# Designing a minibinder against a TetR/AcrR family regulator

The starting design is a 63-residue minibinder with two helices joined by a loop. It lies across a mostly helical surface of its target, a TetR/AcrR family transcriptional regulator from Mammaliicoccus sciuri.

Target sequence: MKRELIIEEAFKMFSENGYYGTSLAILANKVGIKKPSLYNYFTNKDELYEICIKRCMDRGINNLEKINITSSSTKEDIYELSKNYIFDDIKYISFYFQLQSSPKIHENTVIHLNKIKQKIIEEKLASYFNDDKYKNEKIIHLRTFYNGWLARRHFSRNIETLKISLKEFKIDFNYLYEKILFESE

Starting design: DDADRLRRLYNFLFDDLKDLEELIKKGRATKNGRRFFRRTAAIQFEALFRQLRELRRDRRRRR

Predicted structure:
Amino acid sequence: MKRELIIEEAFKMFSENGYYGTSLAILANKVGIKKPSLYNYFTNKDELYEICIKRCMDRGINNLEKINITSSSTKEDIYELSKNYIFDDIKYISFYFQLQSSPKIHENTVIHLNKIKQKIIEEKLASYFNDDKYKNEKIIHLRTFYNGWLARRHFSRNIETLKISLKEFKIDFNYLYEKILFESE
Amino acid sequence: DDADRLRRLYNFLFDDLKDLEELIKKGRATKNGRRFFRRTAAIQFEALFRQLRELRRDRRRRR
């Protein structure tokens, strides 16, 4: 119970403020304990950060795996996959984006988990495009689109409402799909 | 070490864009794909510049 409360609060703080903007003294205060008592649950800030990384990635992987994609899937299925990837709870999206500039000590963990997540996305998109002549370039377009929207979700988190962001996302997705991916009928 | 962090973010945002640029050079990109490349590059640079501001805030917070 207490360990989980500490991890959840740390995750929120890492998501909002990043690694360097997260103080263990402030964390302890927020969960109602003294700072030395935190070390009953983990060795240091880096261990806690690694726990949060795994939680973030496991959630992201689970969200992607919920949507089965085949060559019979529709535009709406690809939109839902894209939306589930980008429009999860903002603290998870923001944490994931900030991981891409995490401290050096965490670099190998982030690289490894990025590869796993990207492989899942690529396999789903490869199944969708199947024998499409331009499969590889269509996958690159979608990946590039996703990375841009991850950044936008993070930097707009305190400025844009969810409603506005989803409206803009759908407009951008429709443009990508209809004008870039399938421009030749 | 902020430079290393920024370099890794750059790679995350631009590695795919570099792949798309190569497809364009080889004539494998669609007509609208070339236009999309320019728009996407602008978005990715904006994201990078915004992250630089966040790293500067992180440095001030650490003080």

Along the binder's helix 1, R5 and R8 hydrogen-bond to the target backbone at S101 and S102. Binder L9 and F12 rest against target F97, Q100 and N147, and binder D16 forms a salt bridge with target R143. The loop reaches target E137 and E183, and helix 2 runs back past target I180, T144, F155 and Y20.

All structures here are predicted, and every effect on binding is a computational judgment of the modelled interface, not a measurement. Mutations are always in the binder, and each variant is built on and compared with the incumbent, the best design so far.

## L9S+L17F+E54A+R62H

What happens when both helices change at once?

Result: Computed binding goes down sharply, and no reliable pose emerges. In the incumbent, L9 packs against target F97 and R62 against target Y20, while L17 and E54 only graze the surface. Small, polar serine may leave F97 uncovered, but the loss cannot be assigned to one mutation.

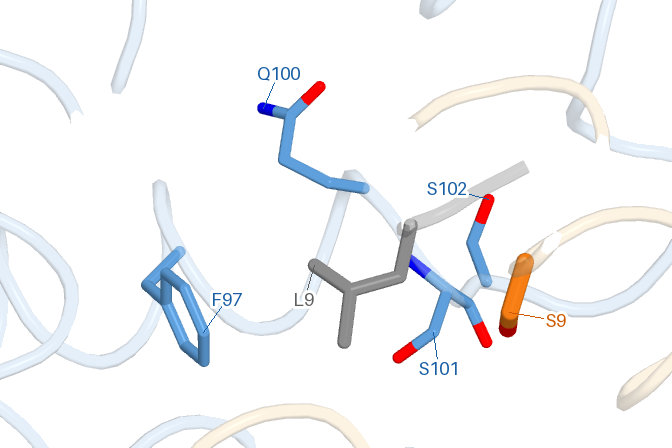
L9S, overlaid on the earlier design's pose near target F97 and Q100, with the old side chain gray, the new one orange and target residues blue. Each close-up shows one of several predicted models, with close polar atoms joined by dashes; some don't hold up in repeat predictions, and the text doesn't count them.

## F12L

Can leucine stand in for phenylalanine in helix 1?

Result: The calculation strongly disfavors it. F12 lies against target Q100 and N147, and with leucine the binder's placement becomes uncertain. Both side chains are hydrophobic, so the site probably needs the ring's size or flat shape.

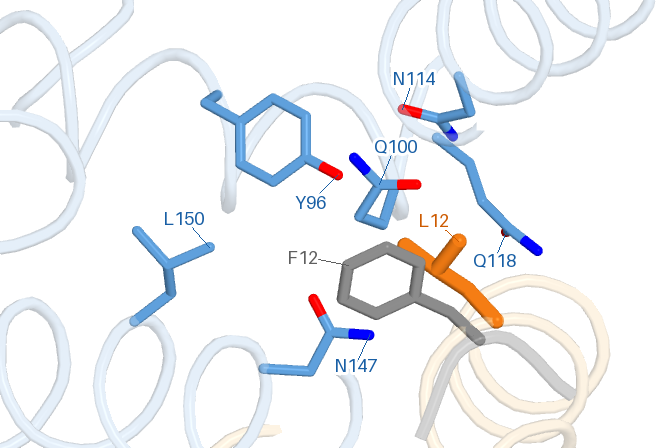
F12L beside target Q100, N147 and L150.

## I43N+Q44Y+Q51H+R62F

How does a reworked helix 2 fare?

Result: Computed binding falls steeply. I43 and Q44 only brush the target around G148, Q51 hydrogen-bonds to target S101, and R62 rests on target Y20. The variant has no dependable pose, so which replacement matters is unclear.

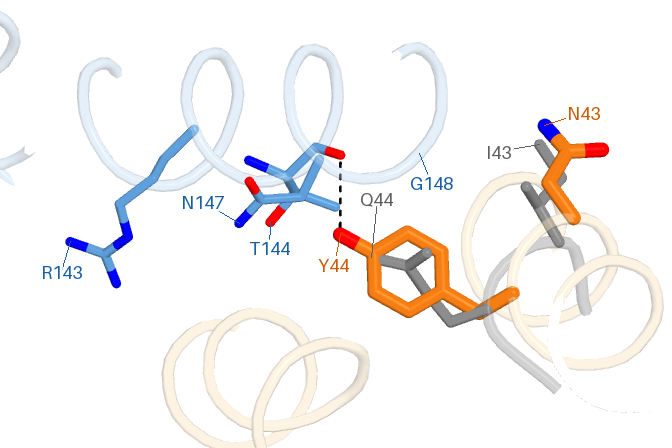
Q44Y and I43N near target T144, N147 and G148.

## R50L

What does removing this charge from helix 2 do?

Result: Computed binding stays about level, and the incumbent remains. Leucine packs on target F155 as arginine does, which suggests that the aromatic ring needs only a hydrocarbon surface here. Elsewhere, small gains and losses appear to cancel.

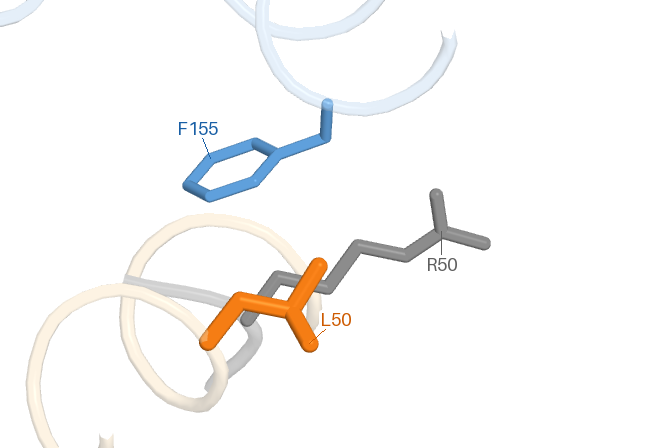
R50L beside target F155.

## D4S+F12Y+L13V+D16Y

How does helix 1 respond to tyrosines and smaller side chains?

Result: The variant is heavily disfavored by the calculation and has no trustworthy pose. D4S removes a negative charge near target E107, which might help. However, D16Y gives up the salt bridge to target R143, and F12Y and L13V alter the side chains against target N147. Their separate effects are unknown.

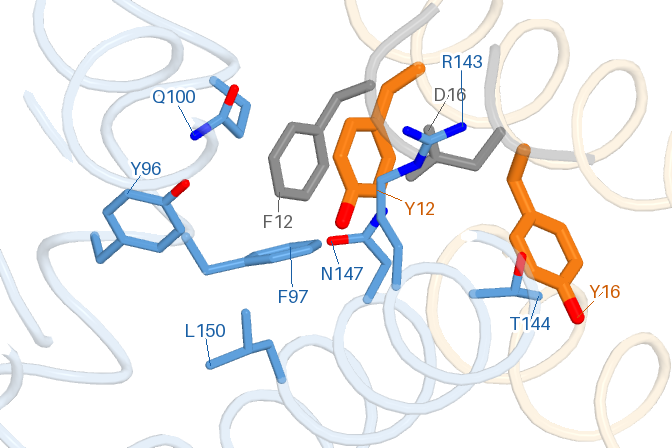
F12Y and D16Y near target Q100, R143 and N147.

## R8K

Are arginine and lysine interchangeable at position 8?

Result: Computed binding goes down, and the pose becomes uncertain. R8 hydrogen-bonds to the backbone of target S102 and lies against target E107. Lysine keeps the charge, so the reach and hydrogen-bonding geometry of arginine's flat guanidinium group probably matter.

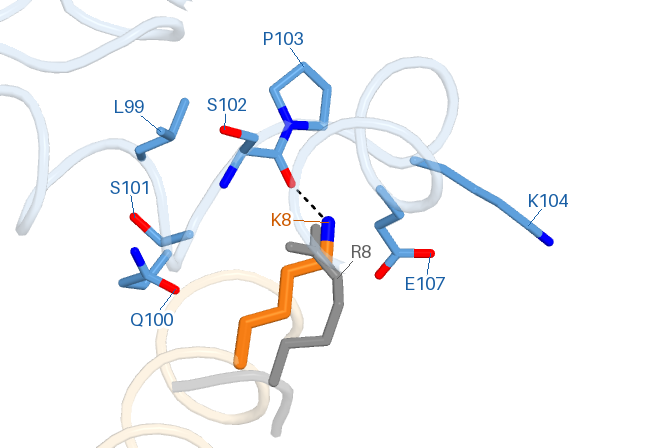
R8K near target S102 and E107.

## R8V

What about a short, nonpolar side chain there?

Result: The calculation disfavors valine by a wide margin and yields no convincing pose. Valine's side chain can neither bond to target S102 nor complement the acidic E107. Losing charge as well as geometry may explain why it fares worse than lysine.

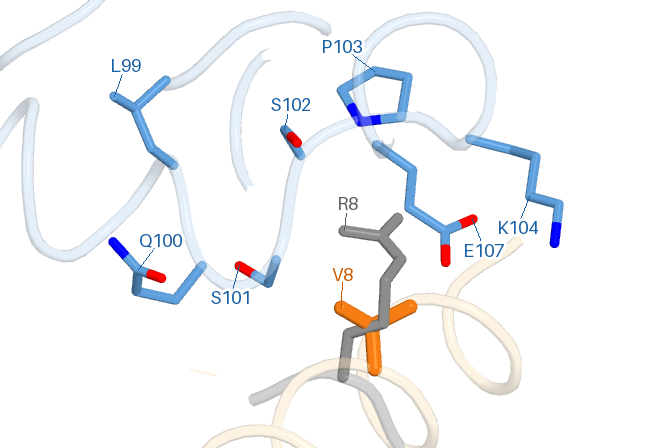
R8V, overlaid on the earlier design's pose near target S102 and E107.

## L23N

Does a polar residue suit the end of helix 1?

Result: Computed binding is essentially unchanged, so the incumbent stays. L23 leans on target E137, which asparagine only skims. Leucine against a charged residue probably contributes little, though shifts elsewhere could mask a small effect.

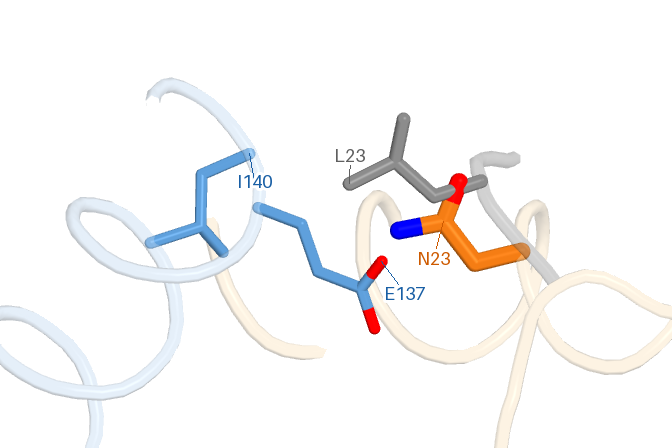
L23N near target E137 and I140.

## L9K

What does a positive charge do at position 9?

Result: Computed binding drops a long way, with no reliable pose. L9 covers target F97, and lysine would bring a charge to that hydrophobic contact. The cost of burying it is a likely reason, and the outcome is consistent with the variant containing L9S.

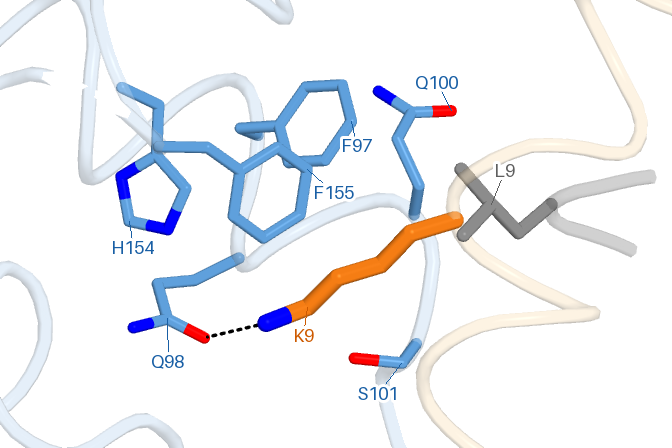
L9K near target F97, Q100 and S101.

## Q51F

What follows from trading an amide for an aromatic ring?

Result: Computed binding goes up, and Q51F joins the incumbent. Glutamine hydrogen-bonds to target S101 and touches target F155, whereas phenylalanine packs against S101. Binder F12 also gains contact with target F97, although L9 loses a backbone hydrogen bond to target Q100. Filling space near the target's aromatic residues seems worth more than the polar contacts.

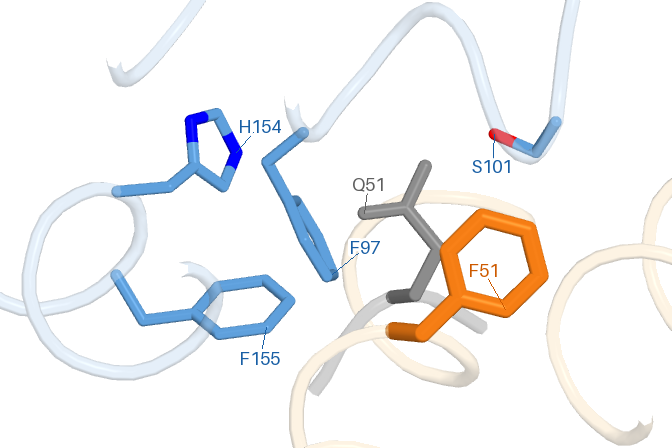
Q51F among target F97, S101, H154 and F155.

## G33K

What does a long side chain do near the start of helix 2?

Result: The calculation strongly favors it, and G33K is carried forward alongside Q51F. Glycine makes only glancing contact with the target. Lysine forms a salt bridge with target E137 and packs on target I180, so its charged tip and hydrocarbon stem both appear useful. Replacing glycine may also steady the helix.

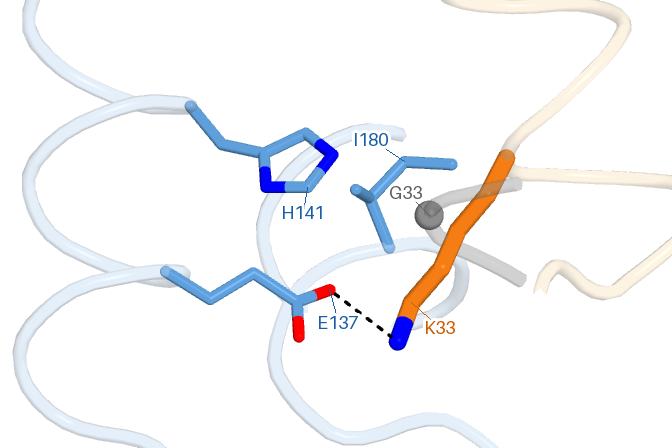
G33K among target E137, H141 and I180.

## R8H+D16G+K33R+R39G

How do changes at these charged positions combine?

Result: Computed binding goes down markedly. H8 hydrogen-bonds to target E107 but loses arginine's bonds to S102. The salt bridges from binder positions 16, 33 and 39 to target R143, E137 and D172, respectively, disappear, although binder D15 picks up R143. The glycines may also loosen the helices, and no single cause is isolated.

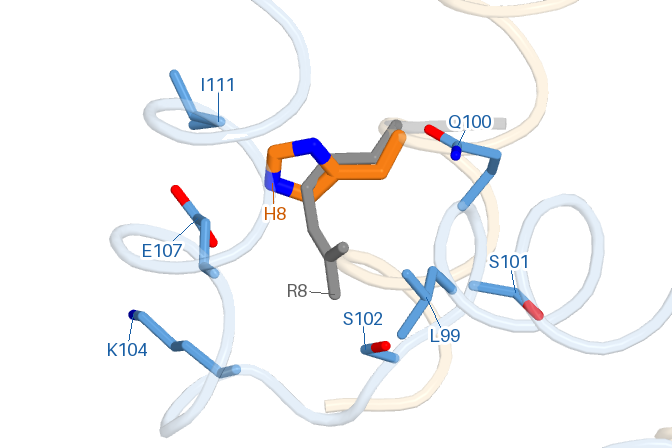
R8H near target S102, E107 and I111.

## R5Q+K33I+R35E+R50L

What happens when neutral or acidic residues replace basic ones?

Result: This combination is strongly disfavored by the calculation. R5 spreads over target Y20 and S101 to P103, while Q5 touches only S101 and loses the backbone hydrogen bond. I33 packs on target H141 but cannot pair with E137. E35 gains a hydrogen bond to target Y175, and L50 stays on F155. The losses at positions 5 and 33 are plausible causes, though neither is tested alone.

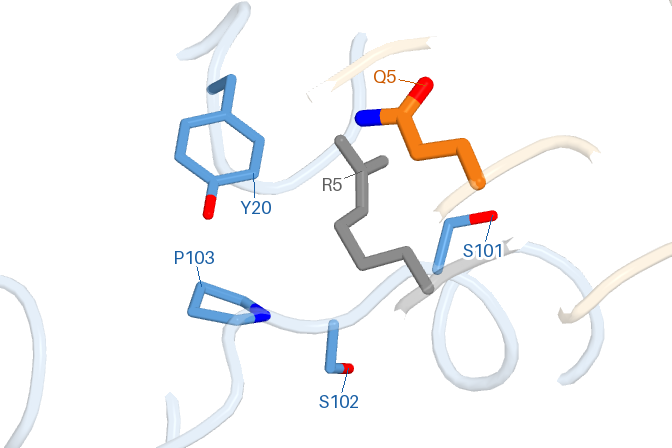
R5Q near target Y20, S101, S102 and P103.

## D15G

What does glycine do in the middle of helix 1?

Result: Computed binding declines. Neither residue makes lasting contact with the target, so contacts do not explain the change. Glycine's flexibility may destabilize the helix that presents F12 and D16.

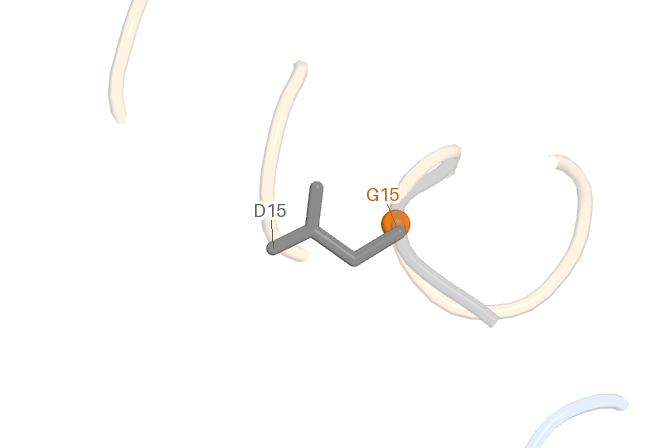
D15G, with no target residue close enough to be drawn.

## K33R

Can arginine take lysine's place at position 33?

Result: The calculation disfavors the swap, and K33 stays. Arginine keeps the salt bridge to target E137 and the packing on I180, and even adds a hydrogen bond to the I180 backbone. These contacts offer no explanation, though the bulkier tip may fit less comfortably.

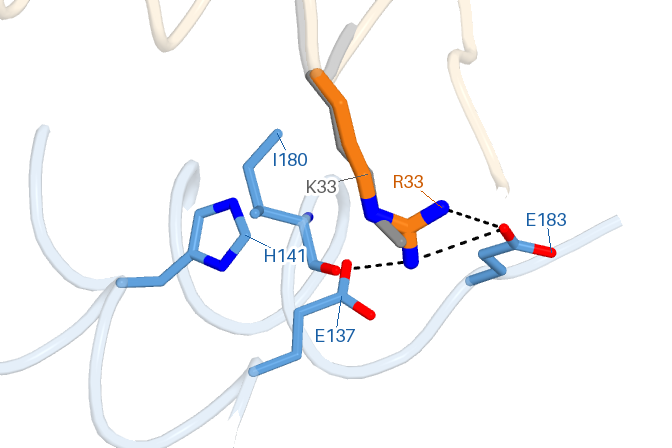
K33R among target E137, H141, I180 and E183.

## L6V+D19L+I43E+R50L

What comes of redistributing charged and hydrophobic residues across both helices?

Result: Computed binding goes up, and all four mutations enter the incumbent. L19 packs on target I140 as aspartate does, but offers a better chemical match to that hydrophobic side chain. L50 remains against target F155, while V6 and E43 have no persistent target contact. D19L is a plausible contributor, but the gain belongs to the set.

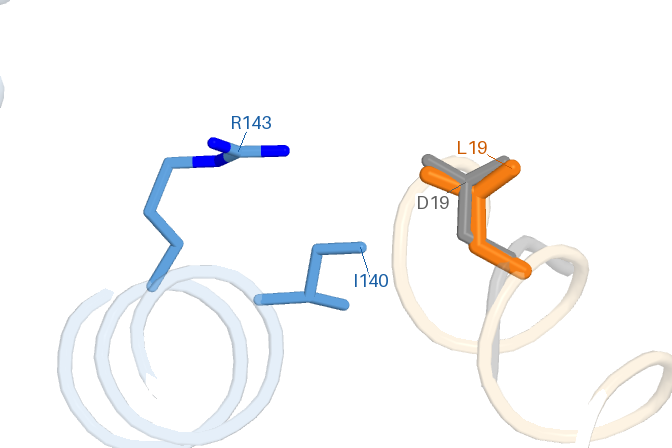
D19L beside target I140 and R143.

## The final design

The best design overall carries L6V+D19L+G33K+I43E+R50L+Q51F. Its computed binding is far above that of the starting design, and its interface is predicted with confidence.

Final sequence: DDADRVRRLYNFLFDDLKLLEELIKKGRATKNKRRFFRRTAAEQFEALFLFLRELRRDRRRRR

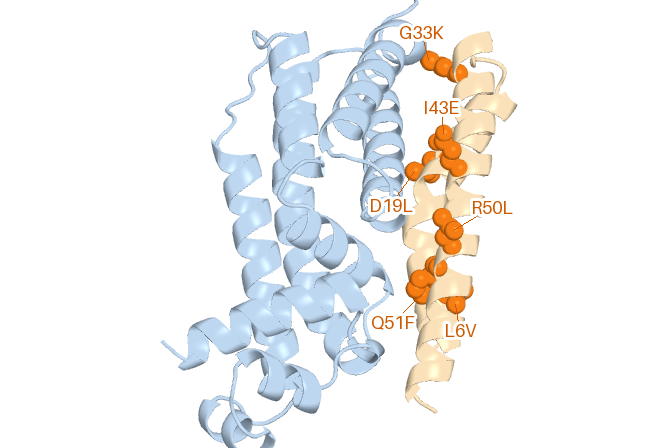
The whole final complex, with the target pale blue, the binder pale orange and side chains that differ from the start as orange spheres.

## What this target wants from a binder

The predictions favor a helix 1 anchored by arginine at position 8 against target S102 and E107, leucine at 9 on target F97, and phenylalanine at 12 against target F97, Q100 and N147. Binder R5, on the backbone of target S101, and D16, paired with target R143, also look worth keeping, though they are changed only in combinations.

On helix 2, the predictions favor lysine at 33, reaching target E137 across I180, and phenylalanine at 51 against target S101. Hydrophobic residues line the rest of the modelled interface, with binder L19 and L20 on target I140 and binder F36 on target L176 and I180. Position 50 accepts arginine or leucine against target F155, and position 23 tolerates asparagine.

The calculations argue against a charge at position 9, a smaller side chain at 12, and glycine within helix 1, even away from the interface. They also caution against assuming that like charges are interchangeable: arginine is favored over lysine at position 8, and lysine over arginine at 33.